# Recognition of a Sel1 repeat protein by a minibinder

The target is a bacterial Sel1 repeat family protein.

Target sequence: MSIINSLTKRSTLDAAIKQIGKARKSEAGLAEQLYKGAYQGFAKVISDNLTISQALYYWGFGLLHQAEQQDPEQAIATLEDAVSKFSFCLLIAPHYLGAAIDGGVAYMTLARLSTTEAKPRLYSKAEQFFETAGEIQKGSAAYNLACIYALKGDETACLNALTLARQTGSLPDEPVILQDSDLASIIETDWFKQFIADLHTQPAVAASTKTEAVDIDYEPKMKLKKSEDFDYYSK

Starting binder sequence: MPFKEVVKRLGINDSDAREFLISLAYAHFASPDQRDEVIKKYGLTPEEFEELLSDIRKELDKNGNKMTVDSIYKVLME

Modelled complex:
């Protein structure tokens, strides 16, 4: 592979990533065309070992966001394609944090669109992705795991995951937590109310190490979101 | 056709067989022209290509997303 070909593939990858960003800000008809063009760009650069994992990740990222604009039947097919991209990304690059997080989010979204009978298997798949994220970076998907455990009715695991998210500085802001529909089944429990109260009286354990800067620097990752670590879109 | 039998047919060493596995993963997502180039490079039929990818997907499904190229390769070469 010549150096010139590698630079051209990098440029094509960067253009496709920008197209995803533009598609996310566009109306449905134009967005569909921009997504399609971006995916064709990813397919062109996937042959290069230097770009393959990033191409797979951003392809899955585009699919995940595109599904938000689609009818449920289309969204299911698009999300199945997204989890495939994230799975192959992790096969090539086992420590690709964004693919671990967003693969789990894709499975959570699939579960929400699926029959009650299908949800447990899909939650289990999402859990596997989020556990991989935690192995890459401790606590990185702990809040996402807490949401799964609340949806599964496992209150002990939910509290353990919320506690880990607090300890690692990855808890979302309190209003986001209190408004999260995934936590609806546990929001009125005594233990959850105590967890929230403890945030008010003991922010110091995690927050005193972060006191001067944490809320300025910390973006709530996921609760509802895809990874932002390669995120040109945070703008 | 099993991945091991294709590797045997190709007569390639472990290092090249791992590269082949990676090439299959990328060819699955590549443009039609790039996919055809990889299929041709390894002397595959389209049917063989799809069967090989089906086997890789099965291993990913069994073991979740914690599989590596090395671990999938070892399973496929059993």
């Amino acid at each position: 592979m010549s150096i010139i070909n590698s630079l051209t593939k990098r440029s094509t990858l960067d253009a496709a990533i920008k197209q995803i960003g533009k598609a996310r800000k566009s109306e449905a008809g134009l967005a569909e065309q921009l997504y399609k063009g971006a995916y064709q760009g990813f397919a062109k650069v996937i042959s290069d070992n230097l770009t393959i994992s990033q191409a797979l990740y951003y392809w899955g990222f585009g699919l995940l966001h595109q599904a938000e604009q689609q009818d449920p039947e289309q969204a299911i097919a698009t999300l199945e394609d997204a989890v495939s991209k994230f799975s192959f990304c992790l096969l090539i690059a086992p420590h690709y944090l964004g693919a671990a997080i967003d693969g789990g989010v894709a499975y959570m979204t699939l579960a929400r669109l699926s029959t009650t009978e299908a949800k447990p298997r899909l939650y289990s798949k999402a859990e596997q992705f989020f556990e991989t994220a935690g192995e890459i970076q401790k606590g990185s998907a702990a809040y996402n795991l807490a949401c799964i455990y609340a949806l599964k009715g496992d209150e002990t695991a939910c509290l353990n995951a919320l506690t880990l998210a607090r300890q690692t500085g990855s808890l979302p802001d309190e209003p986001v937590i209190l408004q999260d529909s995934d936590l609806a089944s546990i929001i009125e429990t005594d233990w959850f109310k105590q967890f929230i109260a403890d945030l008010h009286t003991q922010p110091a354990v995690a927050a005193s190490t972060k006191t001067e800067a944490v809320d300025i620097d910390y973006e709530p990752k996921m609760k509802l979101k895809k990874s932002e670590d390669f995120d040109y879109y945070s703008k | 056709m099993p991945f091991k039998e294709v590797v045997k047919r190709l007569g390639i060493n472990d290092s090249d067989a791992r590269e082949f596995l990676i090439s299959l993963a990328y060819a699955h997502f590549a443009s039609p022209d790039q996919r055809d180039e990889v299929i041709k490079k390894y002397g595959l039929t389209p049917e063989e290509f799809e069967e090989l990818l089906s086997d890789i997907r099965k291993e990913l499904d069994k073991n979740g997303n914690k599989m590596t190229v090395d671990s999938i390769y070892k399973v496929l070469m059993e």

All structures and effects on binding described here are computed predictions, not experimental results.

## The binder's helices and connecting loops

The first design replaces binder Tyr26 with Asn and makes two further replacements, Lys66 to Phe and Ile72 to Val, for a predicted loss. Neither it nor the starting binder docks in a reliable position, so contacts cannot explain the difference. The starting binder remains the parent sequence, the best so far, on which each new design is built.

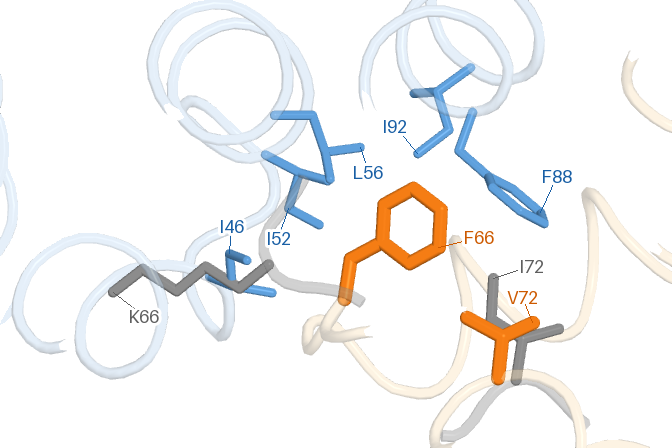
Lys66 to Phe and Ile72 to Val with target Ile46, Phe88 and Ile92, the parent overlaid on the new pose; old side chains are gray, new ones orange and target residues blue. Here and below, any dashes link polar atoms that lie close in one sampled model; the text goes by what most predictions agree on, which may be fewer bonds.

With Leu60 to Phe, in binder helix 4, the design is expected to be a weaker binder. The aromatic ring adds bulk at a hydrophobic position, but the docking is too uncertain to show what it meets.

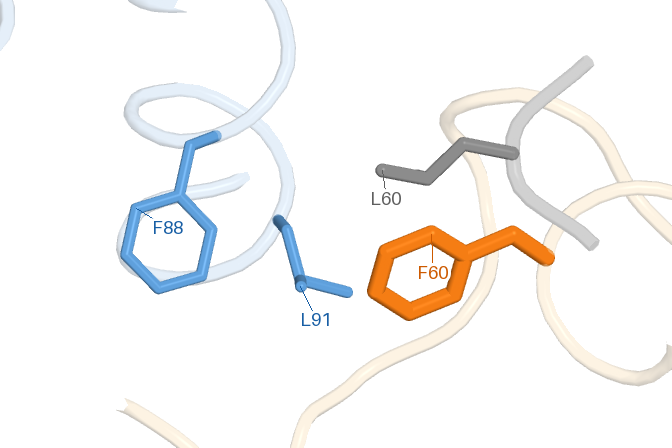
Leu60 to Phe with target Phe88 and Leu91.

Glu19 to Lys, in helix 2, gives a predicted loss. It reverses a charge, though no target partner can be assigned to either side chain.

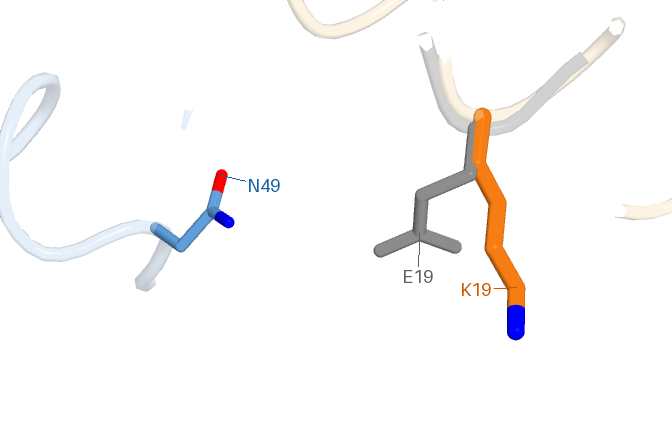
Glu19 to Lys with target Asn49.

A predicted loss follows Asp61 to Leu in helix 4. Leucine cannot form the salt bridges open to a carboxylate, but without a dependable pose the cause is unknown.

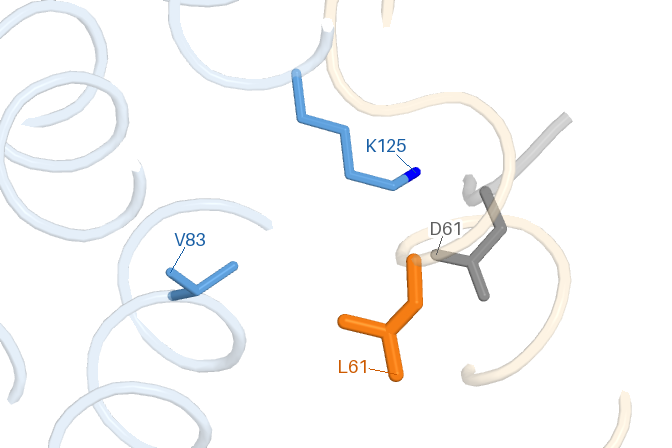
Asp61 to Leu with target Val83 and Lys125.

Ala30 to Ile, in the loop after helix 2, is expected to yield a weaker binder. The side chain becomes larger and branched, and the placement on the target stays unresolved.

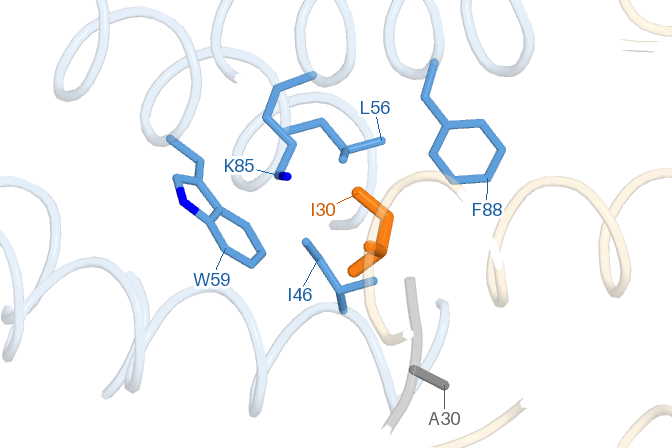
Ala30 to Ile with target Ile46, Trp59 and Phe88, the parent overlaid on the new pose.

Combining Ala25 to Leu, Phe29 to Asp and Ala30 to Gly produces a predicted loss. Helix 2 trades an aromatic ring for a charge and the next loop becomes more flexible, but no trustworthy pose singles out a cause.

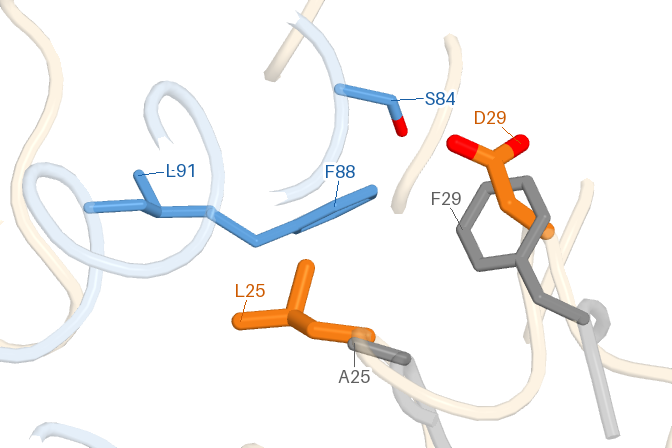
Phe29 to Asp and Ala25 to Leu with target Ser84, Phe88 and Leu91, the parent overlaid on the new pose.

The design carrying Ala25 to Glu, Asn65 to His and Val69 to Pro is expected to be a weaker binder. These replacements span helix 2, a loop and helix 5, and their effects cannot be separated or traced to contacts. The parent sequence is still the starting binder.

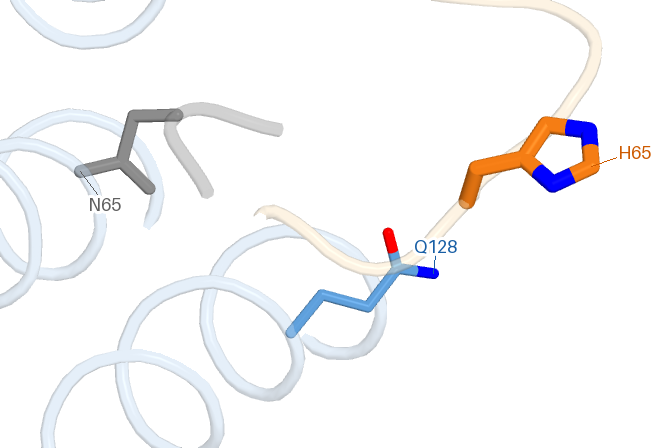
Asn65 to His with target Gln128.

## Side chains of helices 2 and 4

Ile56 to Leu, in helix 4, brings a predicted gain, and this design becomes the parent sequence. The complex now has a defined pose, yet Leu56 makes no consistent contact with the target. The benefit may be indirect, perhaps through the binder's own packing.

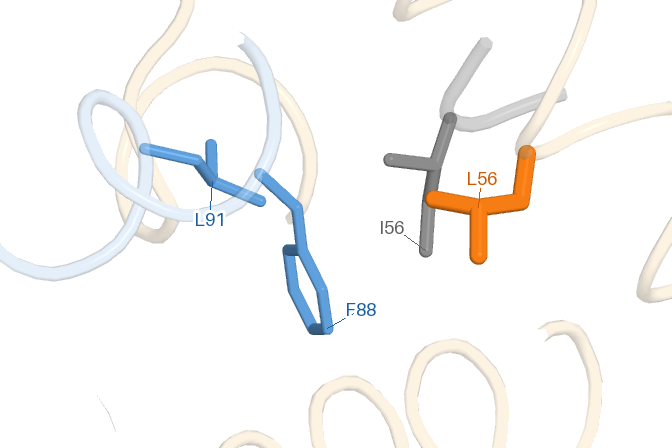
Ile56 to Leu with target Phe88 and Leu91.

Ile22 to Ser causes a large predicted loss and is discarded. In the parent sequence, this helix 2 isoleucine rests against target Ile92; with serine, the binder has no reliable placement. A small polar side chain probably cannot sustain the hydrophobic contact.

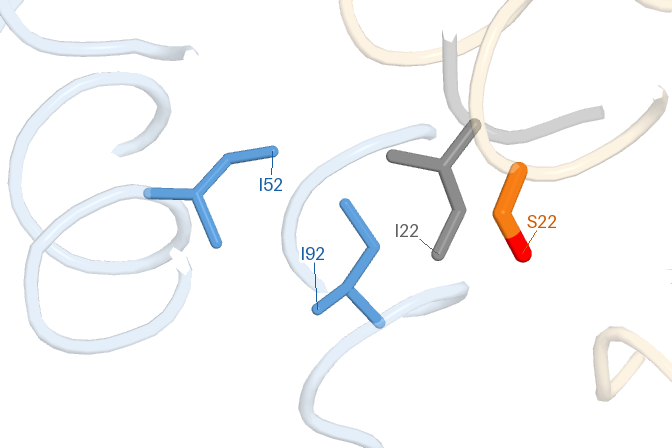
Ile22 to Ser with target Ile52 and Ile92.

Tyr26 to Phe leaves predicted binding about unchanged and is not adopted. The tyrosine, also in helix 2, hydrogen bonds to the backbone of target Ala43 and lies against target Ile46. Phenylalanine gives up the bond but touches both residues, which suggests that the hydroxyl contributes little overall.

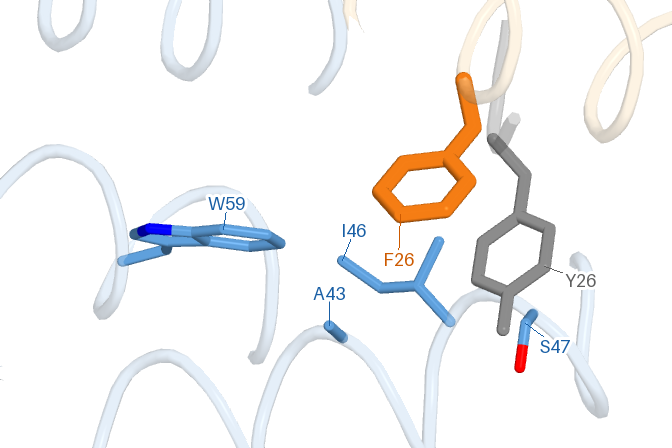
Tyr26 to Phe with target Ala43, Ile46 and Ser47.

## The loop after helix 4, and position 26

Together, Leu60 to Met, Asn65 to Asp and Lys66 to Met make no appreciable predicted difference, so the parent sequence stands. The binder shifts, and its residue 60 moves from target Leu91 to Ser87 and Phe88. Binder Asp65 hydrogen bonds to target Tyr107, where the asparagine bonds to Thr132. Binder Met66 lies against target Leu90, Gln128, Phe129 and Thr132, whereas the lysine only grazes the surface. The new contacts apparently just offset those given up.

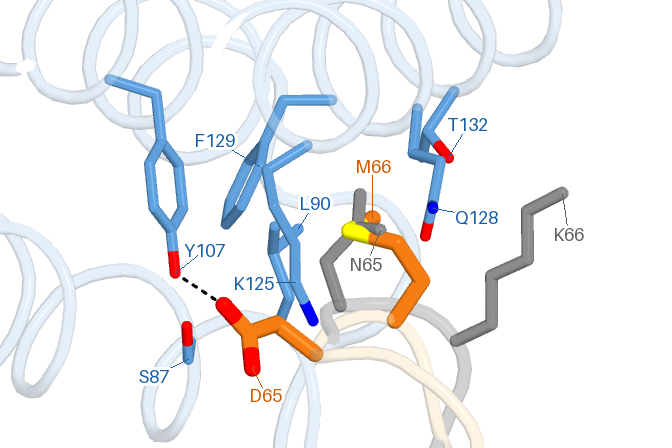
Asn65 to Asp and Lys66 to Met with target Leu90, Tyr107, Phe129 and Thr132.

With Tyr26 to Phe, Asn63 to Gln and Asn65 to Tyr, the design is expected to be a much weaker binder and is set aside. Its docking is no longer dependable. In the parent sequence, binder Asn63 brushes target Gln128, while binder Asn65 sits against target Leu90 and Phe129 and bonds to Thr132. Since Phe26 alone is tolerated, suspicion falls on the other replacements, possibly on crowding by the tyrosine ring.

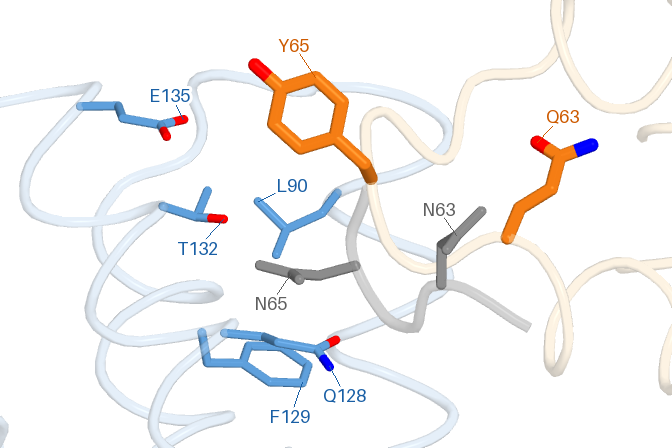
Asn65 to Tyr and Asn63 to Gln with target Leu90, Gln128 and Phe129, the variant overlaid on the parent's pose.

Tyr26 to Ala, Asn65 to Pro and Lys74 to Ser deliver a large predicted gain, and all three enter the parent sequence. Binder Ala26 only skims target Ile46, Ser47 and Ile52. Binder Pro65 gives up the hydrogen bond to target Thr132 and nestles against Gln128 and Phe129, while position 74, in helix 5, has no lasting target contact before or after. Elsewhere, binder Phe29 now reaches target Ile46 and Leu56, and binder His28 meets target Phe88. Alanine may make room for closer approach and proline may stiffen the loop, but no single replacement can be credited.

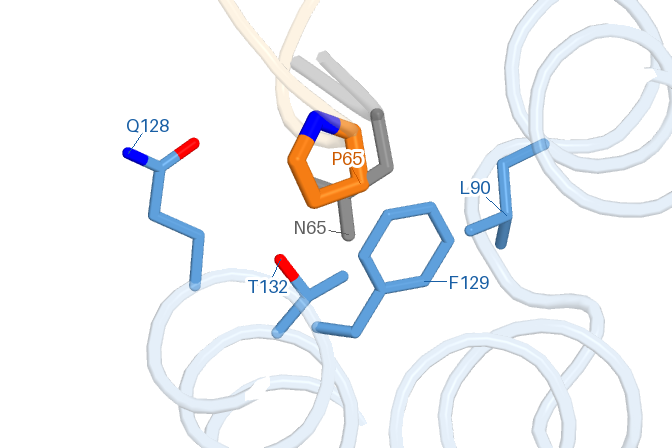
Asn65 to Pro with target Leu90, Gln128, Phe129 and Thr132.

## Target Phe88 and the edges of the interface

Leu56 to Ile, restoring the binder's original residue, is expected to give a much stronger binder and is carried forward. Both isomers touch target Phe88 in this setting, but with isoleucine, binder Leu53 joins them. Branching nearer the backbone may seat helix 4 better against the ring. Because the opposite replacement is a predicted gain in the starting binder, the preference seems to depend on the surrounding sequence.

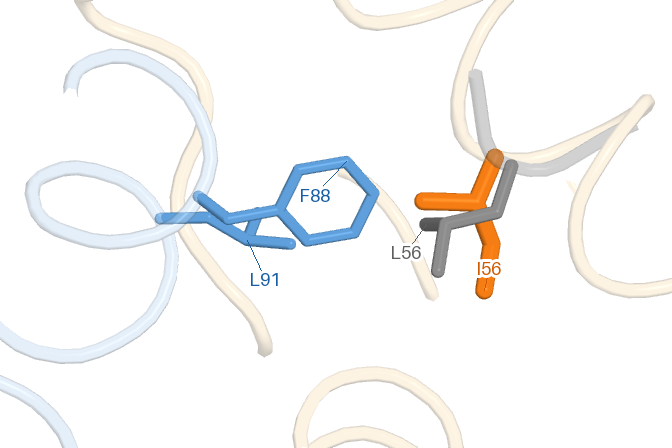
Leu56 to Ile with target Phe88 and Leu91.

Predicted binding is essentially level after Ser31 to Pro, and the parent sequence keeps its serine. This loop residue forms a backbone hydrogen bond with target Ala43. Proline, which has no amide hydrogen, leans against Ala43 instead, and binder Phe29 loses touch with target Ile46. The new packing may compensate for both.

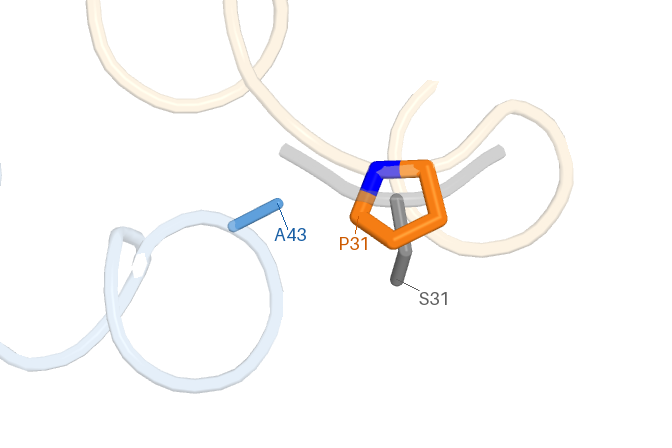
Ser31 to Pro with target Ala43.

Gln34 to Phe, Lys66 to His and Thr68 to Trp incur a large predicted loss. In helix 3, binder Gln34 hydrogen bonds to target Ser47 and the backbone of Lys44, whereas phenylalanine merely rests on Ser47. Binder His66 loses the lysine's salt bridge to target Glu135, and binder Trp68 touches target Pro94 as threonine does. Binder His28 and Leu53 also leave target Phe88, and binder Asp61 loses its salt bridge to target Arg121. The missing polar links are a plausible cause, though each replacement's share is unknown.

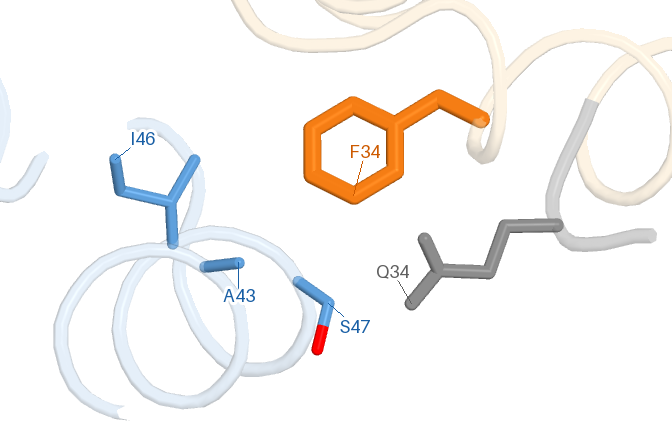
Gln34 to Phe with target Ala43, Ile46 and Ser47, the parent overlaid on the new pose.

## The interface as a whole

The best design differs from the start by Tyr26 to Ala, Asn65 to Pro and Lys74 to Ser. It has a confidently modelled interface and is expected to be a much stronger binder than the starting sequence.

Final binder sequence: MPFKEVVKRLGINDSDAREFLISLAAAHFASPDQRDEVIKKYGLTPEEFEELLSDIRKELDKNGPKMTVDSIYSVLME

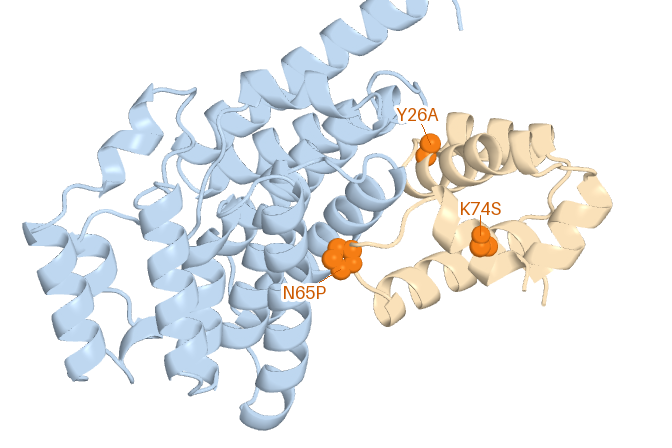
The final complex, with the target pale blue, the binder pale orange and side chains that differ from the start as orange spheres.

The predictions favor a largely hydrophobic face around target Phe88, supplied by binder Ala25, His28, Phe29, Leu53, Ile56, Arg57 and Leu60, with isoleucine preferred over leucine at 56 in this setting. The ring of binder Phe29 also reaches target Ile46, Leu56 and Trp59. Aliphatic side chains at binder positions 60, 69 and 72 cover target Leu91, and binder Ile22 covers target Ile92.

At the edges, the models favor complementary polar groups: binder Gln34 for hydrogen bonds to target Lys44 and Ser47, an acid at binder 61 for target Arg121 and Lys125, and a lysine at binder 66 for target Glu135. Alanine at binder 26 and proline at 65 are favored as a set with Ser74. The predictions argue against serine at binder 22 and, less certainly because they are tested only in combinations, against aromatic rings at 34 and 65.